# Editing a minibinder against very short patch repair endonuclease

A tryptophan, next to a tyrosine on one helix, stood out in an arginine-rich site on the target, bacterial very short patch repair endonuclease. All structures and binding effects described here were computed, not measured.

Target sequence: MTDTLTPAARSERMRQVRGKDTRPEMVVRRLAHRLGYRFRLHRRDLPGSPDLVFPARRAVIFVHGCFWHQHDCPRGARRPASNASYWHSKLARNVERDREARQRLESQGWRALVIWECEMRNADELSRRLTGFLGD

Starting binder: MSKKEKILEYEDRFIFAAGELAKKVKEIVGDDLAYDLFEIVVSPLEDPEVTLAQGAKYGFEMALEIIKAAGLEEELKEEIANLRKSYNEFVANQ

Structure prediction before any mutation:
Amino acid sequence: MTDTLTPAARSERMRQVRGKDTRPEMVVRRLAHRLGYRFRLHRRDLPGSPDLVFPARRAVIFVHGCFWHQHDCPRGARRPASNASYWHSKLARNVERDREARQRLESQGWRALVIWECEMRNADELSRRLTGFLGD
Amino acid sequence: MSKKEKILEYEDRFIFAAGELAKKVKEIVGDDLAYDLFEIVVSPLEDPEVTLAQGAKYGFEMALEIIKAAGLEEELKEEIANLRKSYNEFVANQ
Repeated sequence: MTDTLTPAARSERMRQVRGKDTRPEMVVRRLAHRLGYRFRLHRRDLPGSPDLVFPARRAVIFVHGCFWHQHDCPRGARRPASNASYWHSKLARNVERDREARQRLESQGWRALVIWECEMRNADELSRRLTGFLGD
Repeated sequence: MSKKEKILEYEDRFIFAAGELAKKVKEIVGDDLAYDLFEIVVSPLEDPEVTLAQGAKYGFEMALEIIKAAGLEEELKEEIANLRKSYNEFVANQ
């Protein structure tokens, strides 16, 4: 018997909102696959739980929401006026956690690439970034 | 019904109303804003630094600010009213 249904309810509502094929990490996964790269979704044993892991290349990719990780773009530049102290602290904590995870990954010999949600609209540029990062 | 079960029921109604609002936003302007709004409403509910009532307030008020800035208040009038009703009930039963 589960002692809380709130996480499950949030997950179900999110599935209803997003739709399966529009999730940002799925876009990147399908592209990496089409480009011929092999990867794993082995997130729990690496700092920051990367969205894609390429063990043979010692590389990881994070797919970040622009608002939540404060990307320098119009969507990520949105700054709440309502309850600003709360939201500032929450978003700054995300940015700090991102920096810490990157540092730990680098200390373990991993290379990391961040792909922002706003960068997925240009498929040719995304492909060039993936091939440039991962190599031949 | 235990107090814990009542809180979970009101929380689920609030999350459901946020989901319905996000689905309407998706229909009008697309996935990006819909996803952000839903996550904005629900993420403070998991924040250990605040009470559930505080988290609900922070999420609800931020979502309204974004909807207003996007010019969607009239198009989402019913969904906003439903979210507000569920918010008020949730907070009142803390």

That tryptophan, target Trp87, met the second and third helices of the 94-residue binder, whose first helix lay along the target's N-terminal stretch. Each step edited the best design so far, the incumbent, and was compared with it. Residues belong to the binder unless marked as the target's.

## Step 1

For p.Asp12Tyr/p.Met62Arg, the prediction was that binding went down. Tyr12 gave up a salt bridge to target Arg13, and Arg62 lost methionine's contact with target Phe67. A charge may also have suited the nonpolar target Pro80 and Trp87 poorly.

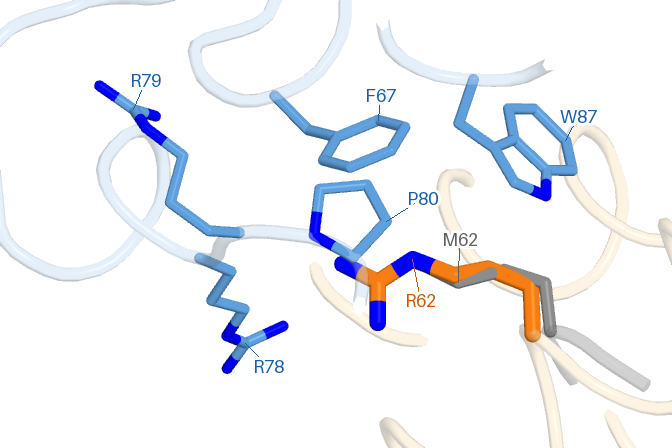
The p.Met62Arg edit, old side chain gray and new orange, with target Phe67, Pro80 and Trp87 in blue. Dashes in these pictures mark polar contacts in a single prediction; the description keeps to bonds found in a majority of the models.

## Step 2

The pair p.Lys4Asn/p.Glu49Ala had no appreciable effect on predicted binding. Lys4 and Glu49 had only grazed target Asp3 and Arg93, respectively, so there was probably little to lose.

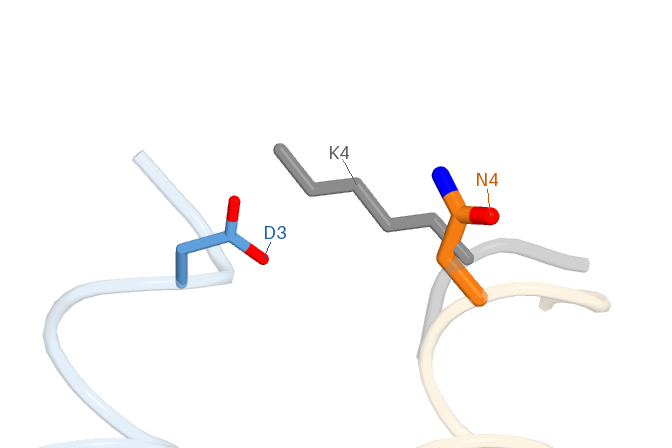
The p.Lys4Asn edit with target Asp3.

## Step 3

Modelled binding by the p.Lys23Ser/p.Glu65Leu variant trailed far behind the incumbent's. On helix 3, Glu65 had rested against target Pro80 and Ala81 and hydrogen-bonded to target Ala81 and Ser82. Leucine, whose side chain cannot accept hydrogen bonds, made no lasting contact. Ser23 also lost lysine's contact with target Gln16.

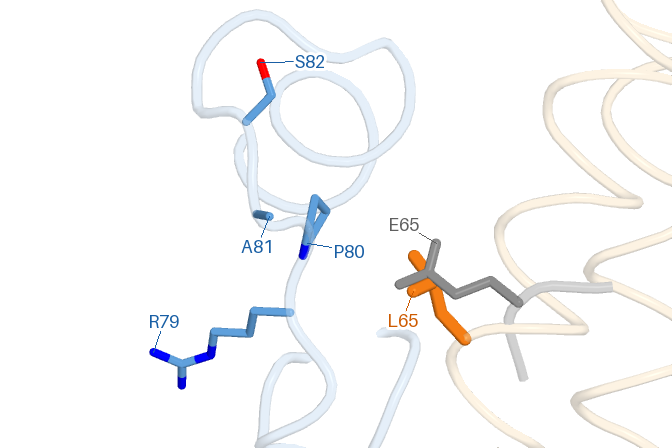
The p.Glu65Leu edit with target Pro80, Ala81 and Ser82.

## Step 4

The complex bearing p.Lys4Gly/p.Lys57Leu was likely about as tight as the incumbent's. Gly4 no longer reached target Asp3, and Leu57 lost a hydrogen bond from helix 3 to target Asn83, suggesting that both contacts were dispensable.

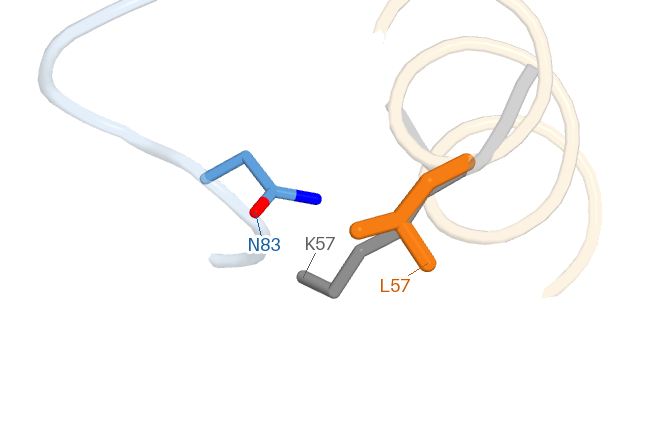
The p.Lys57Leu edit with target Asn83.

## Step 5

The p.Leu45Tyr/p.Val50Trp variant was expected to bind more weakly than the incumbent. Tyr45 found no stable partner, while Trp50 leaned on target Tyr86 as valine had. Asp47 lost its hydrogen bond to that tyrosine, perhaps because the added bulk disturbed the binder's loop.

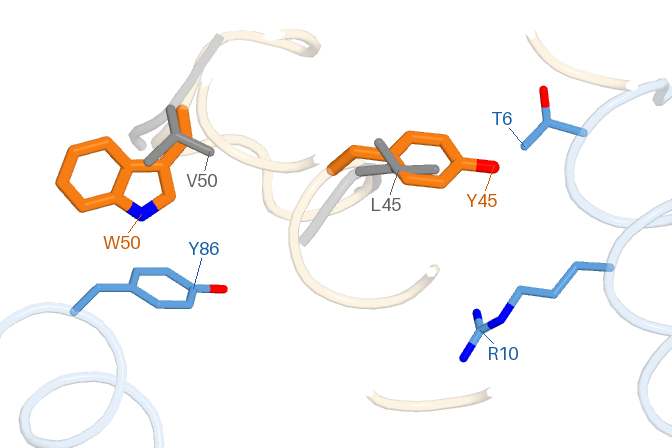
The p.Leu45Tyr/p.Val50Trp edits with target Thr6, Arg10 and Tyr86.

## Step 6

It seemed that p.Ile15Ala/p.Phe16Tyr left computed affinity where it was. On helix 1, Ala15 surrendered most of isoleucine's packing against target Arg10 and Arg13, apparently at little cost, while Tyr16 kept a ring against the latter.

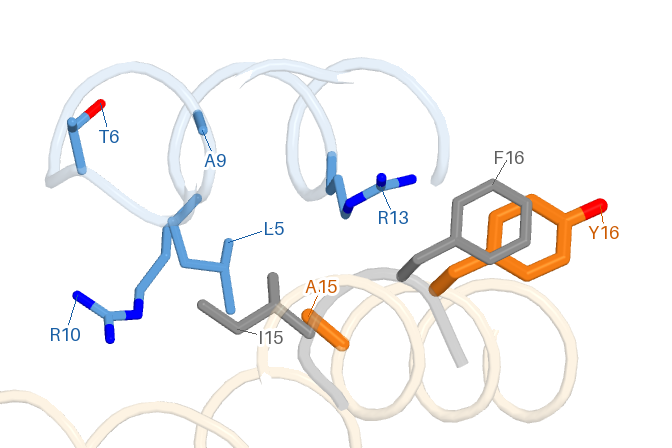
The p.Ile15Ala/p.Phe16Tyr edits with target Leu5, Arg10 and Arg13.

## Step 7

The call for p.Phe38Tyr/p.Glu65Arg was that predicted binding fell. Tyr38 added a contact with target Val17, but Arg65 kept only target Pro80. Arginine donates hydrogen bonds, so it probably could not replace glutamate as an acceptor for that loop.

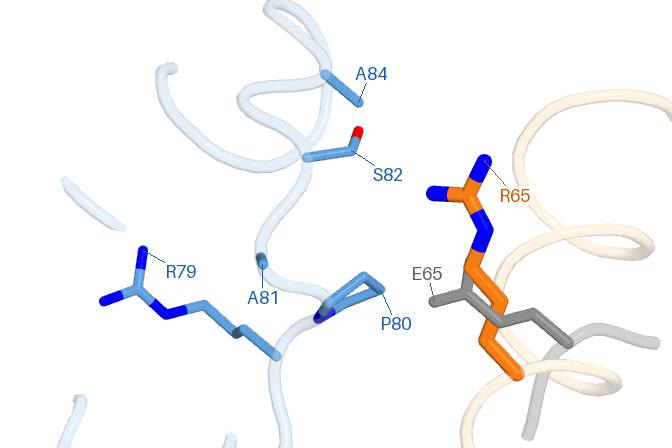
The p.Glu65Arg edit with target Pro80, Ala81 and Ser82.

## Step 8

The pair p.Phe38Leu/p.Tyr58Ile improved predicted binding and gave a new incumbent. On helix 2, Leu38 kept target Met14 and traded target Arg13 for Val17. On helix 3, Ile58 retained target Asn83 and Tyr86 and packed against target Trp87, where Tyr58 had made a backbone hydrogen bond. Smaller aliphatic side chains may have fitted these surfaces better, though neither edit was tested alone.

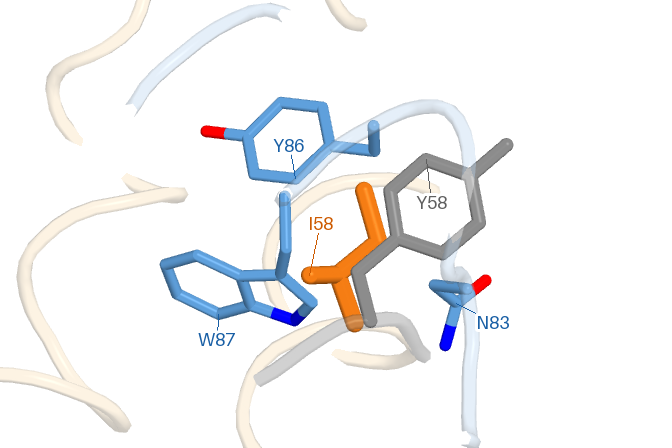
The p.Tyr58Ile edit with target Asn83, Tyr86 and Trp87.

## Step 9

Computed binding by the p.Ala34Ile/p.Glu65Leu variant fell far short of the incumbent's. Ile34 lost alanine's faint touch on target Val17, and Leu65 merely brushed the loop that glutamate had bonded. The binder also shifted, with helix 1 losing some of its original packing.

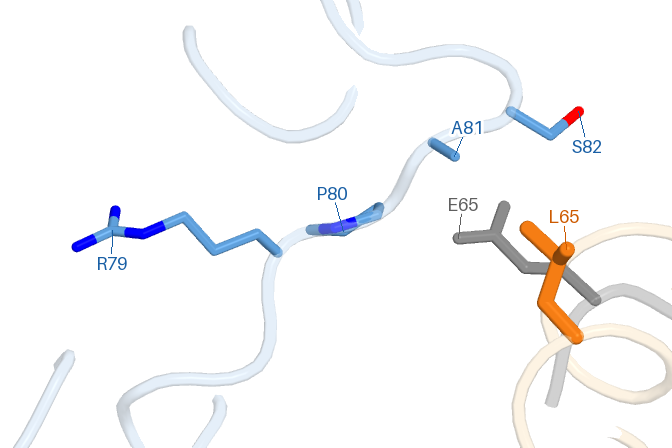
The p.Glu65Leu edit with target Arg79 through Ser82.

## Step 10

With p.Lys23Asn/p.Glu65Trp, the modelled complex was much looser than the incumbent's. Asn23 let go of target Gln16. Trp65 lay against target Arg78, Arg79 and Pro80, but this packing apparently could not make up for glutamate's hydrogen bonds.

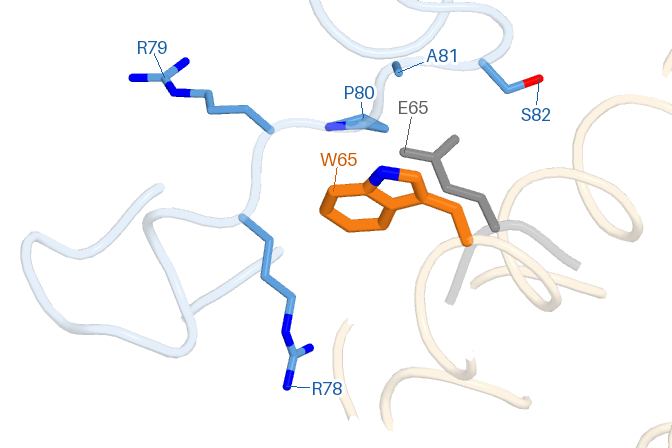
The p.Glu65Trp edit with target Arg78 through Ser82.

## Step 11

The p.Asp36Gln/p.Glu46Trp variant was expected to bind about as tightly as the incumbent. These helix 2 positions lost salt bridges to target Arg75 and Arg10. In possible compensation, Gln36 escaped the like charge of target Glu117 and hydrogen-bonded to target Arg78, while Trp46 covered target Arg10 and Met14.

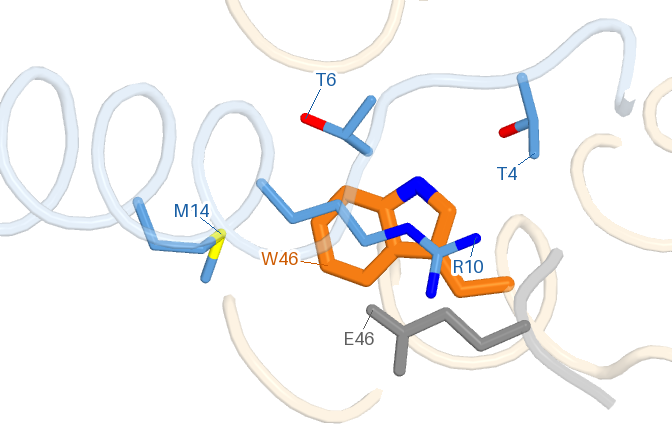
The p.Glu46Trp edit with target Arg10 and Met14.

## Step 12

It appeared that p.Glu11Lys/p.Ile58Tyr left predicted affinity lower. Lys11 lost the hydrogen bond to target Thr6, and restoring Tyr58 exchanged packing against target Trp87 for the earlier backbone hydrogen bond. This fitted a preference for isoleucine without proving it.

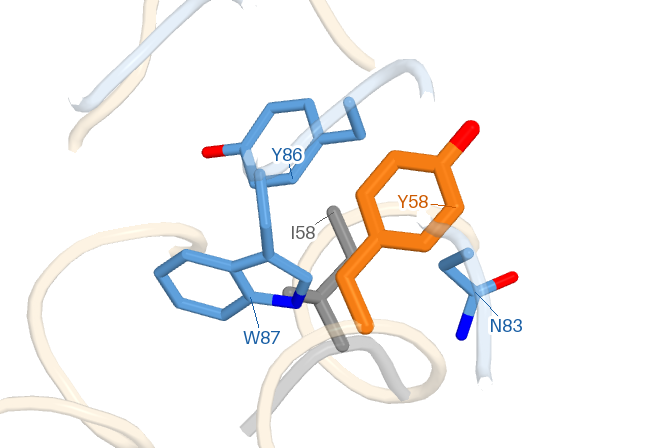
The p.Ile58Tyr edit with target Asn83, Tyr86 and Trp87.

## Step 13

For p.Ile40Met/p.Ile58Arg, the forecast was that binding dropped sharply. Met40 kept the same aromatic partners, target Phe67, Trp68 and Trp87, whereas Arg58 lost the last of these. A charge beside this patch may have been costly, as may methionine's flexibility.

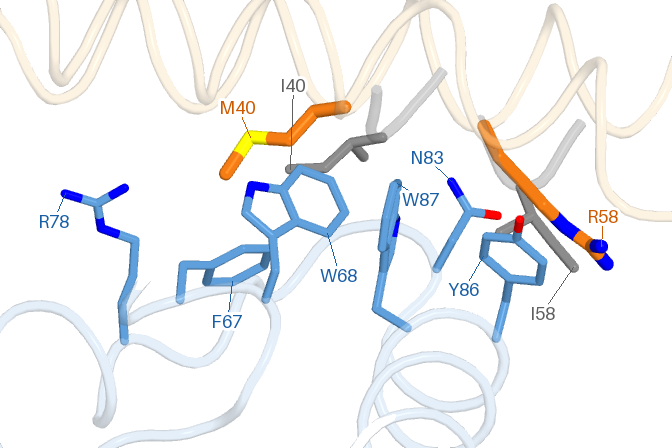
The p.Ile40Met/p.Ile58Arg edits with target Phe67, Trp68, Tyr86 and Trp87.

## Step 14

The pair p.Lys23Leu/p.Val42Leu strengthened modelled binding and was carried forward. On helix 1, Leu23 kept target Gln16 and added target Val17, a plausible hydrophobic match. On helix 2, Leu42 stayed against target Arg10 and gained a backbone hydrogen bond to it. Glu20 also replaced Asp12 as the salt-bridge partner of target Arg13.

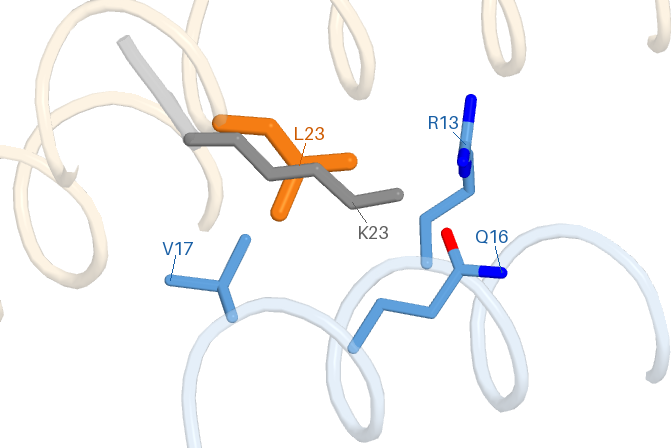
The p.Lys23Leu edit with target Arg13, Gln16 and Val17.

## Step 15

Predicted binding by the p.Ile15Leu/p.Phe16Tyr variant trailed the incumbent's. Position 15 moved from target Thr6 and Ala9 to target Leu5 and Arg13, while Tyr16 lost a backbone hydrogen bond and most packing with that arginine. Tyr16 had been tolerated in step 6, so its surroundings probably mattered.

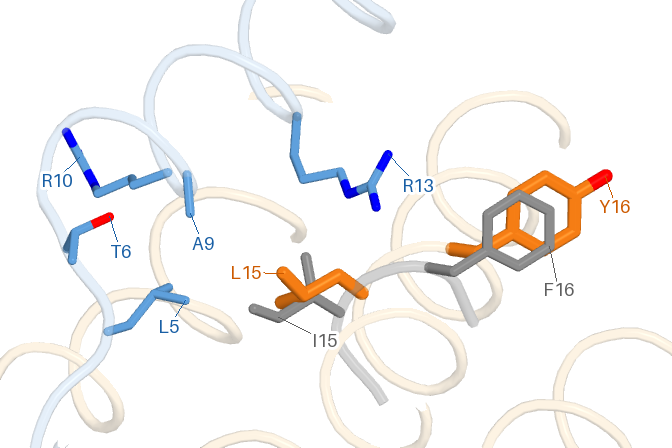
The p.Ile15Leu/p.Phe16Tyr edits with target Leu5, Thr6, Ala9 and Arg13.

## Step 16

The complex bearing p.Glu11Ile/p.Glu46Tyr was predicted to be tighter, and this variant became the incumbent. Ile11 exchanged a hydrogen bond to target Thr6 for packing against target Leu5. Tyr46 gave up the salt bridge to target Arg10 but lay across target Leu5, Thr6, Pro7 and Arg10, hydrogen-bonding to the threonine's backbone. Broader coverage of the N-terminal stretch plausibly outweighed the lost polar contacts.

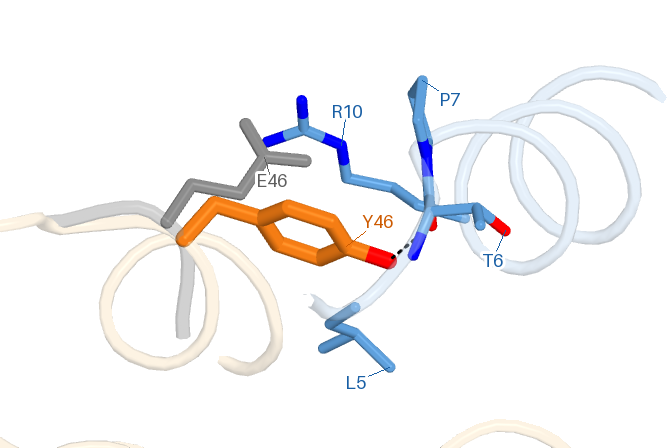
The p.Glu46Tyr edit with target Leu5, Thr6, Pro7 and Arg10.

## Step 17

The p.Glu49Gln/p.Glu65Lys variant was expected to bind far more weakly than the incumbent. Gln49 lost the salt bridge that Glu49 had by then formed with target Arg93, and Lys65 only skimmed target Ser82. Both edits removed acids facing a basic surface.

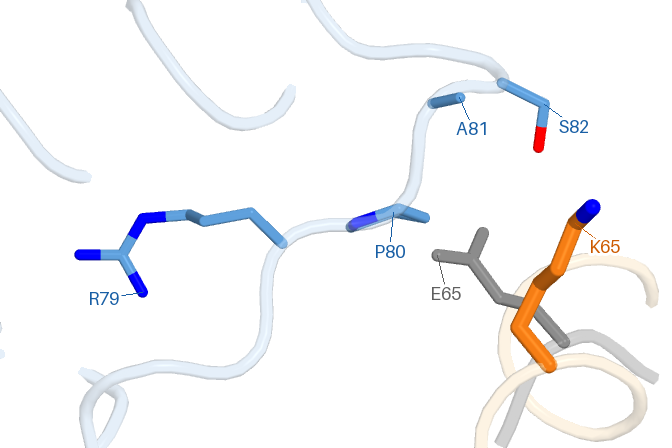
The p.Glu65Lys edit with target Pro80, Ala81 and Ser82.

## Step 18

It seemed that p.Leu23Ile/p.Glu65Val left computed affinity lower. Ile23 scarcely reached target Gln16 and Val17, where leucine had packed. Val65 still touched target Ala81 but offered none of glutamate's hydrogen bonds.

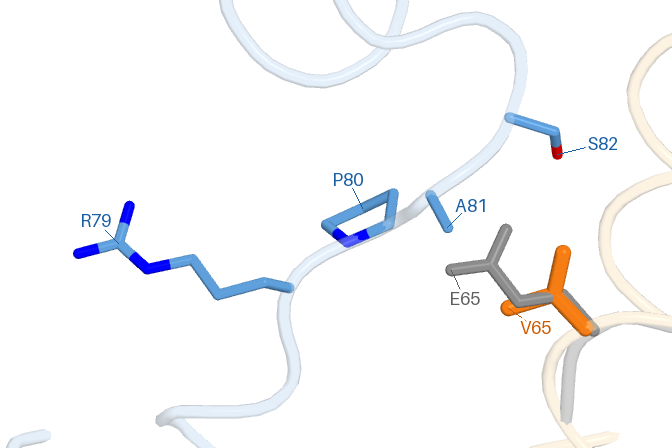
The p.Glu65Val edit with target Pro80, Ala81 and Ser82.

## Step 19

The call for p.Tyr46Glu/p.Met62Phe was that predicted binding fell steeply. Glu46 regained its salt bridge to target Arg10 but abandoned target Leu5, Thr6 and Pro7. Phe62 traded target Arg78 for Phe67. Lost coverage, a rigid ring at position 62, or both could have been responsible.

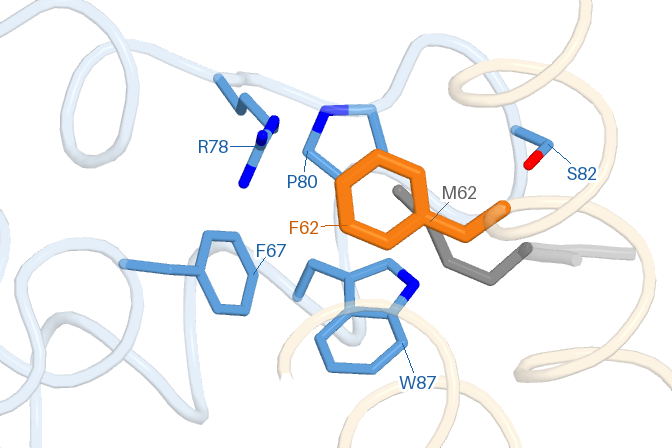
The p.Met62Phe edit with target Phe67, Arg78, Pro80 and Trp87.

## The final design and what the predictions favored

The best design came from step 16 and carried p.Glu11Ile/p.Lys23Leu/p.Phe38Leu/p.Val42Leu/p.Glu46Tyr/p.Tyr58Ile. It was predicted to bind far better than the starting binder, with a confidently modelled interface.

Final sequence: MSKKEKILEYIDRFIFAAGELALKVKEIVGDDLAYDLLEIVLSPLYDPEVTLAQGAKIGFEMALEIIKAAGLEEELKEEIANLRKSYNEFVANQ

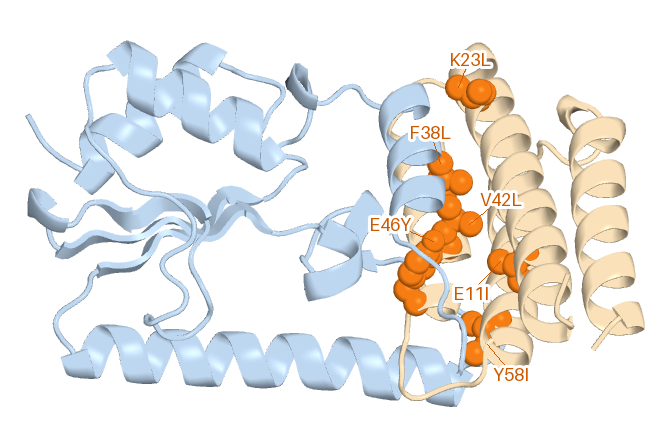
The final complex, target pale blue and binder pale orange, with side chains that differ from the start as orange spheres.

Because edits came in pairs, single-position preferences remained inferences. Along the target's N-terminal stretch, the predictions favored uncharged packing: Ile11 and Tyr46 against target Leu5, Leu42 against target Arg10, and Leu23 and Leu38 against target Val17. Around target Trp87, they favored the nonpolar, nonaromatic Ile40, Ile58 and Met62. Acids such as Glu20, Asp32, Asp47 and Glu49 paired with the target's basic residues, while positions 4 and 57 appeared tolerant.

The predictions disfavored variants with arginine at 58 or 62, or with large rings at both 45 and 50. Most consistently, they favored keeping Glu65 as a hydrogen-bond acceptor for target Ala81 and Ser82: every variant that replaced it, whether with an aliphatic, aromatic or basic side chain, was predicted to bind more weakly.